# Fitting a minibinder to an AraC effector-binding domain

Our starting design was a helical minibinder of 74 residues, modelled against an AraC effector-binding domain-containing protein from Bacillota. It sat with its third and fourth helices, and the loop after them, across a patch of target helices and loops.

The target: MISTRIETKEAFRMIGFKATLSEGGAVHAPDYSPLKTAFFKSTLENGSMASLRPLSESPYGFAAIAQEDGKVLYVAGVQSAKPLPDSAGEVLFPGGQYLVLSGQGGLSRLAFDRLEDEAFGGILNEDYEYVYTGHPVAEVLTNGNPMDAEVEVWVPVGKRDAD

The starting binder: MTEEELEELGLSEEDKEELRKMMDNPEVRAIAKTMKILKKEGRPKKDVEKLKSLPYSDPEAIEKVKKIIDRVLL

A model of the two together, with the target as the first chain:
């Protein structure tokens, strides 16, 4: 059901609107799920996401978890290299290796949560050859259907040994 | 959701009829699809609890569905 691979990606950029998940702590935690859901819904209901859609350069849906200034933020937006709108922020994803987890589920939030649980609660342990770098994590809806979702999570990683 | 997919959930006839009455609600349809996936994957408790705790738009319909979730997945 969950599949995983290591991919090398070029650097890319997300633009979007940001909410605080935590004033500190880990990039993944069980109590973030309702906050992510509520925030993403608000961006749909208030028209914020619709304002970003013309700038999108990908058919996929994007959200991100990023650590900025000691806070853990959730970002709802689009992939875009276009000029940043006045009210939006940006998230920069470095070029390099990513652990890519793929899965499917009815509700996209649950599908993403299961991938993130597997990544941070299972795969990325002290015996794994890669470690999370601390750079932003992407949540990617690949089929445009958050109610019968096909999803990926992209976790930036580096080799555990120095090369 | 097809009748075949609904049968795969293993619901009582009463629960099937209650669920059918709510299928116009897109959140209920998504929950039903999610229940099928979680049942196939051995009903992982963490995921079942998360399904029940998400902030849904229609609390009355969702409370009825939560009872069905308990009977199918717990």

At the centre were the target's Leu107 and Leu110, met by binder residues including Ala30, Thr34 and Tyr56. Around them lay salt bridges to the target's Lys41, Asp113, Arg114, Asp117 and Asp148.

Nothing here was measured: the structures were predicted, and each outcome came from comparing how the computed interfaces were rated. Every design was made from the best one so far, the incumbent, and judged against it.

## 1. Binder position 30

Proline in place of Ala30 greatly reduced predicted binding. The alanine, in helix 3, had nestled against the target's Leu107 and Met147, and the variant could not be placed with confidence. Proline lacks the backbone hydrogen that a helix needs, so it probably distorted this stretch. The starting design stayed.

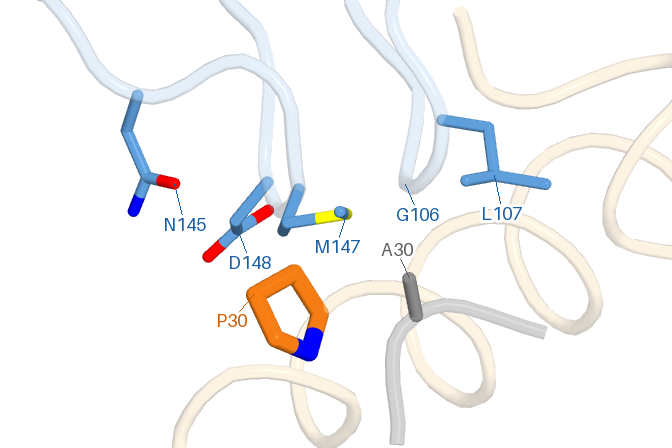
Proline (orange) in place of the binder's Ala30 (gray), overlaid on the earlier pose, with target residues including Leu107 and Met147 in blue. Each close-up shows one of several predicted models, with close polar atoms joined by dashes; the discussion ignores those that don't recur across predictions.

## 2. Binder position 57

Aspartate in place of Ser57 improved predicted binding. This loop serine had only grazed the target's Lys41, whereas aspartate formed a salt bridge with it, apparently outweighing repulsion from the target's nearby Glu45. Packing around the target's Leu110 also shifted, from the binder's Leu38 and Asp47 to its Leu51 and Leu54. This design became the incumbent.

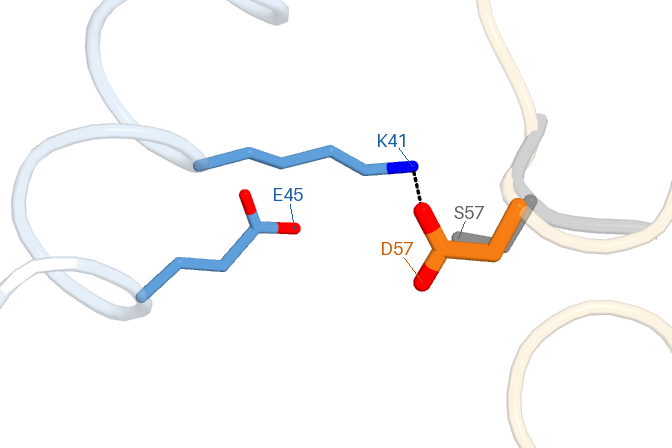
Aspartate in place of the binder's Ser57, with target Lys41 and Glu45.

## 3. Binder positions 27 and 37

Isoleucine in place of Glu27, with alanine in place of Ile37, was predicted to be very harmful. In helix 3, Glu27 had paired with the target's Lys41, and Ile37 had covered the target's Gly105. No reliable complex emerged, and either the lost charge or the lost bulk could have been responsible.

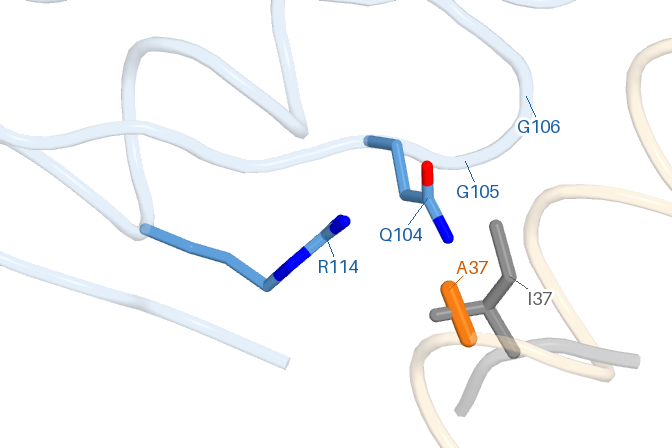
Alanine in place of the binder's Ile37, with target Gln104, Gly105, Gly106 and Arg114.

## 4. Binder position 50

With arginine in place of Lys50, predicted binding improved. From helix 4, lysine had lain against the target's Leu110 and formed a salt bridge with Asp113. Arginine kept both contacts and reached the target's Asp117 too. Its broad charged tip, spanning both aspartates, plausibly made up for losses that included hydrogen bonds to the target's Ser33 and Met1. Arg50 was carried forward.

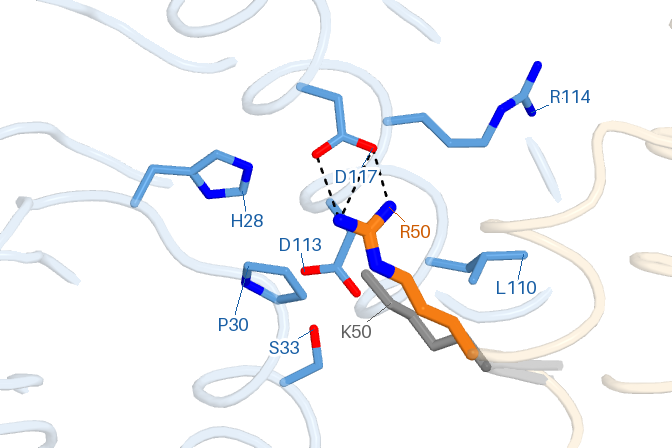
Arginine in place of the binder's Lys50, with target residues including Ser33, Leu110, Asp113 and Asp117.

## 5. Binder position 34

Serine in place of Thr34 left predicted binding essentially unchanged. Both residues hydrogen-bonded from helix 3 to the backbone of the target's Leu107. Serine, a methyl group smaller, lost touch with the target's Leu110, which the binder's Asp47 now met. That suggested the hydroxyl mattered more than the methyl. The incumbent kept threonine.

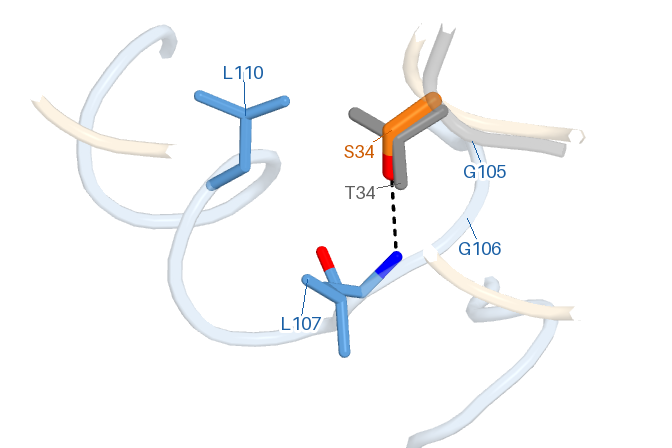
Serine in place of the binder's Thr34, with target Gly105, Gly106, Leu107 and Leu110.

## 6. Binder positions 51 and 56

Tyrosine in place of Leu51 and aspartate in place of Tyr56 together reduced predicted binding sharply. Leu51, in helix 4, had brushed the target's Leu107 and Leu110, while Tyr56 had leaned on Leu107 from the loop. The variant found no convincing placement. Crowding at one position or charge at the other might explain it.

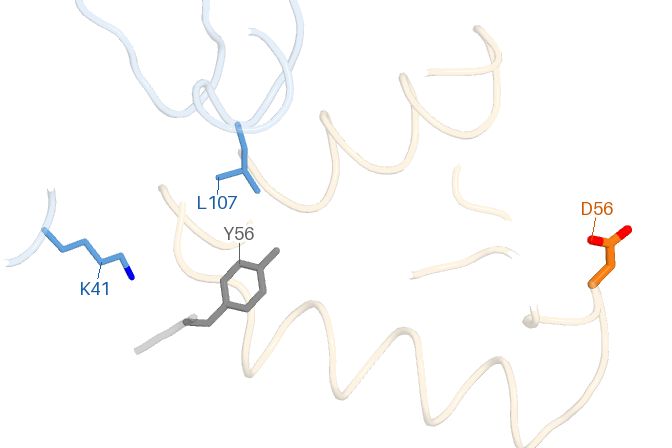
Aspartate in place of the binder's Tyr56, overlaid on the earlier pose, with target Lys41 and Leu107.

## 7. Binder positions 27 and 54

Aspartate in place of Glu27, alongside isoleucine in place of Leu54, was predicted to be very harmful. The shorter acid lost its salt bridge to the target's Lys41. In the loop, isoleucine met the target's Leu110 instead of Ser33 and Arg109, and the binder's Pro55 left the target's Pro34. Both mutations were chemically mild, so reach or shape seemed to matter, though their effects could not be separated.

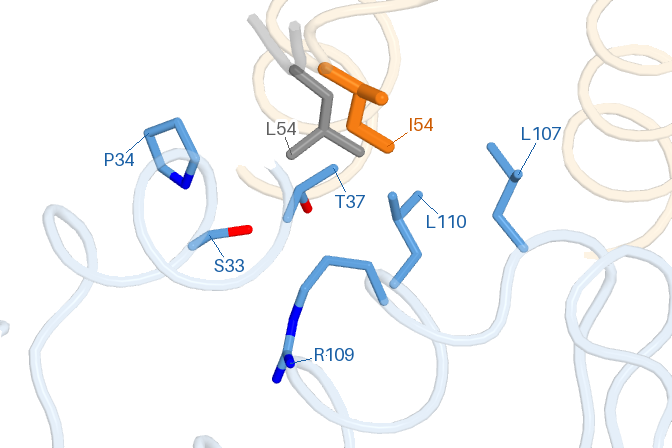
Isoleucine in place of the binder's Leu54, with target residues including Ser33, Pro34, Arg109 and Leu110.

## 8. Binder position 57

Glutamate in place of Asp57 reduced predicted binding. The charge was the same, but the longer side chain lost the salt bridge to the target's Lys41 while staying near the target's Glu45. It seemed to keep the repulsion and give up the attraction.

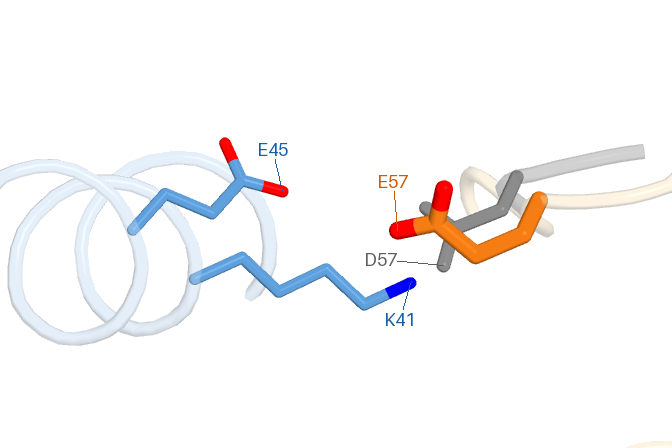
Glutamate in place of the binder's Asp57, with target Lys41 and Glu45.

## 9. Binder position 51

With lysine in place of Leu51, predicted binding was greatly reduced, and the binder's placement became uncertain. Leucine's light contact with the target's Leu107 and Leu110 hardly explained so large an effect. Perhaps a charge was unwelcome beside those hydrophobic residues, or the leucine supported the binder's own fold.

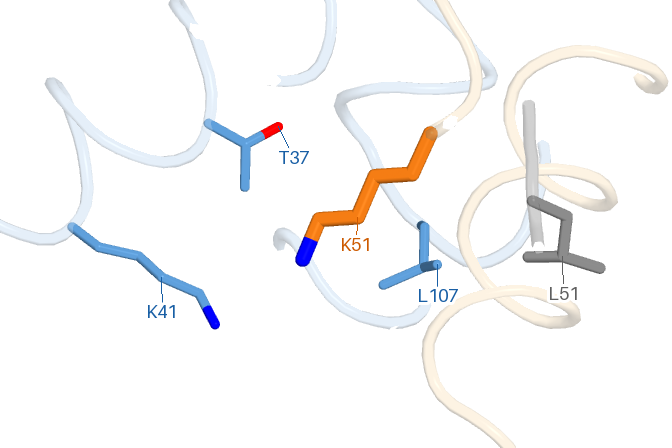
Lysine in place of the binder's Leu51, overlaid on the earlier pose, with target Thr37, Lys41 and Leu107.

## 10. Binder positions 30 and 55

Glutamine in place of Ala30, combined with methionine in place of Pro55, was predicted to be severely harmful. Alanine had fitted against the target's Leu107 and Met147. Proline had rested on the target's Pro34, Thr37 and Ala38, its backbone hydrogen-bonded to Lys41. No dependable pose remained, possibly through crowding in the helix, a looser loop, or both.

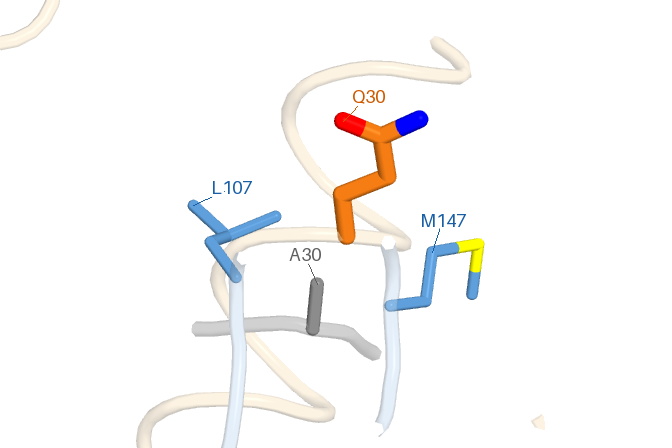
Glutamine in place of the binder's Ala30, with target Leu107 and Met147.

## 11. Binder position 50

Tyrosine in place of Arg50 reduced predicted binding steeply. It hydrogen-bonded to the target's Thr37 and lay against Arg109 and Leu110, but the salt bridges to Asp113 and Asp117 disappeared. The binder's Asp47 and Leu54 also lost packing. A neutral ring was apparently a poor trade for a charge facing two acids.

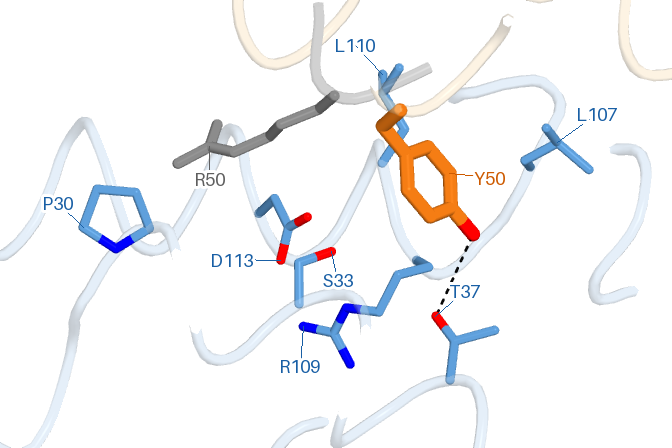
Tyrosine in place of the binder's Arg50, with target residues including Thr37, Arg109, Leu110 and Asp113.

## 12. Binder position 56

Glutamate in place of Tyr56 was predicted to be very harmful. The aromatic ring had covered the target's Leu107, whereas glutamate merely skimmed the target's Lys41 without forming a salt bridge. The likely cost was the lost hydrophobic contact.

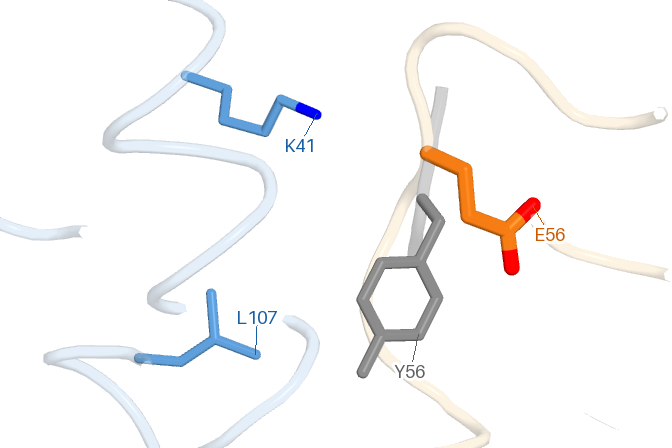
Glutamate in place of the binder's Tyr56, with target Lys41 and Leu107.

## 13. Binder positions 43 and 44

Tyrosine in place of Arg43, with lysine in place of Pro44, greatly improved predicted binding. Neither original residue, in the loop between helices 3 and 4, had touched the target consistently, and of the new pair only tyrosine grazed the target's Arg114. Next door, however, the binder's Gly42 gained a backbone hydrogen bond to Arg114, and its Glu41 a hydrogen bond to the backbone of the target's Met1.

Removing proline may have let the loop settle, or removing arginine may have eased repulsion from Arg114. Neither mutation was tested alone, and both entered the incumbent.

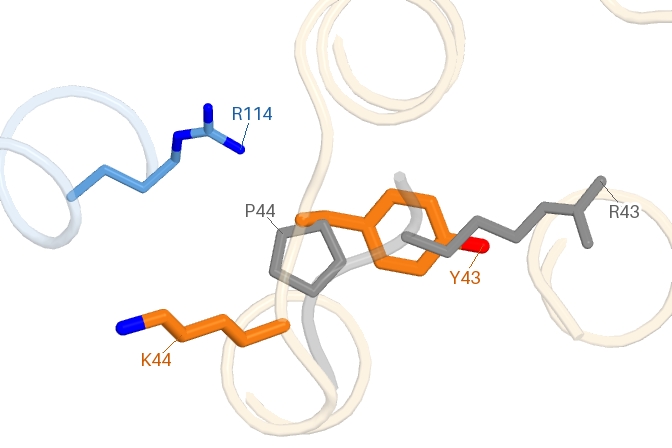
Tyrosine and lysine in place of the binder's Arg43 and Pro44, with target Arg114.

## 14. Binder position 51

With tryptophan in place of Leu51, predicted binding was strongly reduced. The large ring pressed against the target's Leu110, and the binder's Leu54 gained packing too, but its Asp47 lost both packing and a salt bridge with the target's Arg114. The added bulk may have nudged helix 4 out of position.

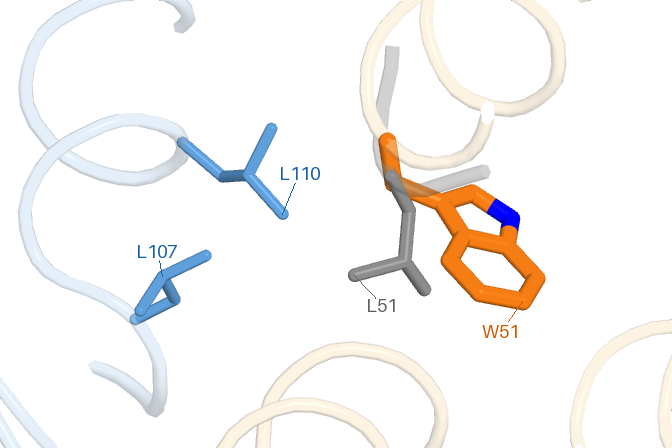
Tryptophan in place of the binder's Leu51, with target Leu107 and Leu110.

## 15. Binder positions 34 and 42

Valine in place of Thr34 and serine in place of Gly42 were together predicted to be very harmful, leaving no well-defined complex. Valine lacked the hydroxyl that had bonded to the backbone of the target's Leu107. Serine may also have resisted the loop shape that brought glycine's backbone to the target's Arg114. Either could have been decisive.

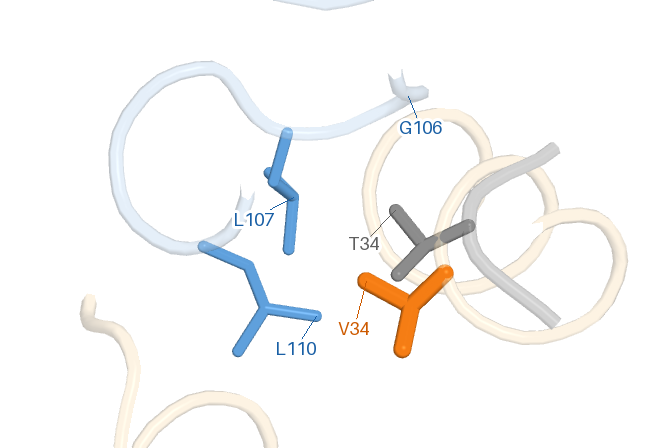
Valine in place of the binder's Thr34, overlaid on the earlier pose, with target Gly106, Leu107 and Leu110.

## 16. Binder position 37

Proline in place of Ile37 greatly reduced predicted binding. Isoleucine had lain over the target's strand at Gly105, where the absence of a side chain left room for it. The variant had no trustworthy pose, probably because proline both removed that packing and disturbed helix 3.

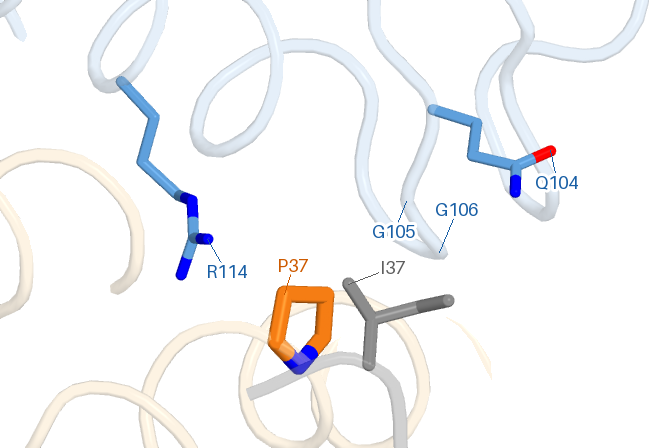
Proline in place of the binder's Ile37, overlaid on the earlier pose, with target Gln104, Gly105, Gly106 and Arg114.

## 17. Binder position 50

Leucine in place of Arg50 was predicted to be harmful. It preserved the packing against the target's Leu110 and Asp113 but lost the salt bridges to Asp113 and Asp117. With no other contacts changing, this was the cleanest sign that charge mattered here.

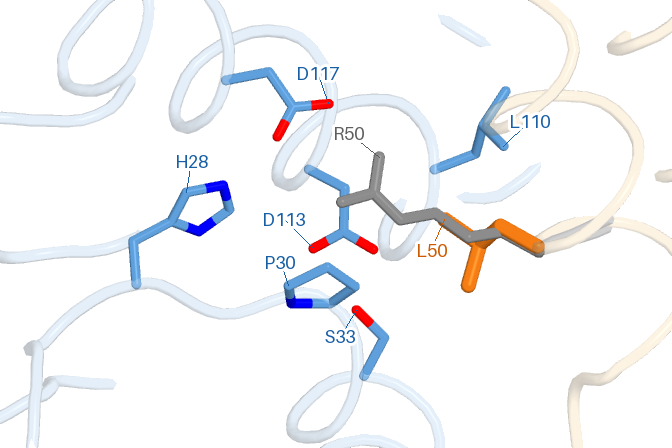
Leucine in place of the binder's Arg50, with target residues including Leu110, Asp113 and Asp117.

## 18. Binder position 30

Methionine in place of Ala30 sharply reduced predicted binding. It still touched the target's Leu107 and Met147, and the binder's Glu41 gained a hydrogen bond to the target's Gln104. Yet the binder's Thr34 and Tyr56 lost their packing against the target's two leucines, as though the longer side chain had propped the interface open.

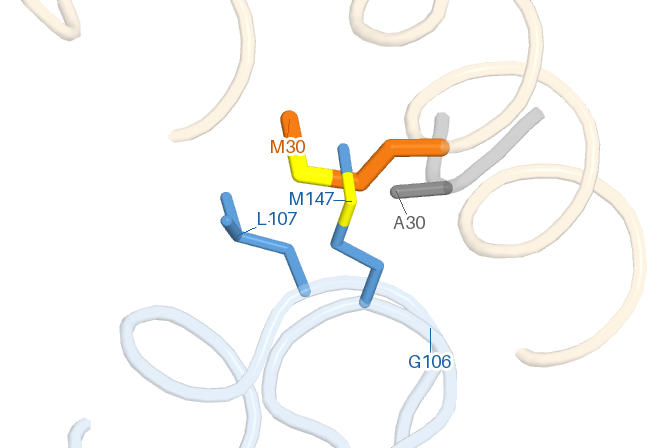
Methionine in place of the binder's Ala30, with target Gly106, Leu107 and Met147.

## 19. Binder positions 42 and 43

Alanine in place of Gly42, with glutamine in place of Tyr43, was predicted to be very harmful. Glycine's backbone had bonded to the target's Arg114, which tyrosine had lightly touched, and the variant could not be positioned reliably. The loop may have needed glycine's backbone freedom, although losing tyrosine could also have mattered.

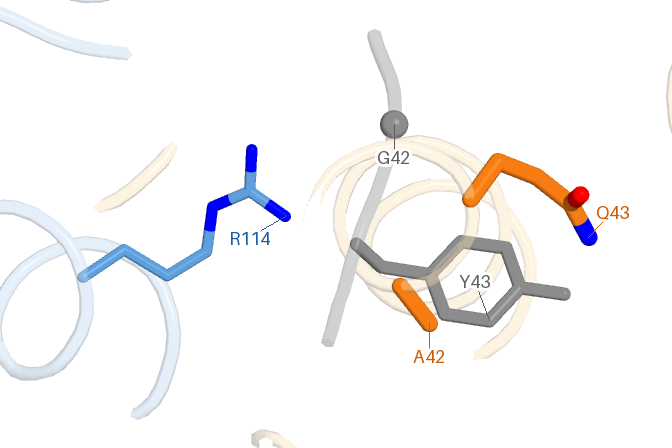
Alanine and glutamine in place of the binder's Gly42 and Tyr43, overlaid on the earlier pose, with target Arg114.

## What this target wanted

The best overall was design 13, carrying Tyr43, Lys44, Arg50 and Asp57. Its interface was modelled with confidence, and its predicted binding was greatly improved over the start.

Its sequence: MTEEELEELGLSEEDKEELRKMMDNPEVRAIAKTMKILKKEGYKKKDVERLKSLPYDDPEAIEKVKKIIDRVLL

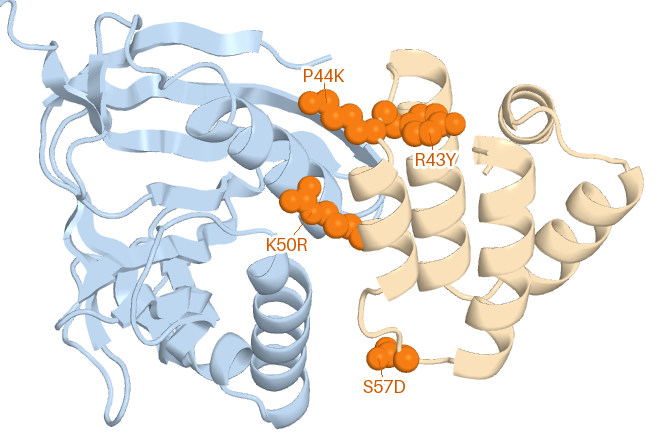
The whole final complex, with the target pale blue, the binder pale orange and side chains that differ from the start as orange spheres.

At the centre, the predictions favored a close fit around the target's Leu107 and Leu110. On the binder, that meant a small alanine at 30, a hydroxyl from threonine or serine at 34, leucine at 51 and tyrosine at 56. Its Ile37, Leu54 and Pro55 supplied the flanking packing, though they were tested only in paired mutations or with proline.

Around the edge, they favored charges with suitable reach: arginine at 50 for the target's Asp113 and Asp117, and aspartate at 57, probably with glutamate at 27, for the target's Lys41. They also preferred a binder loop of Gly42, Tyr43 and Lys44, which offered its backbone to the target's Arg114.

What they argued against was proline within helix 3, extra bulk at binder positions 30 or 51, charge at 51 or 56, and giving up a salt bridge, even for a similar residue or for more packing.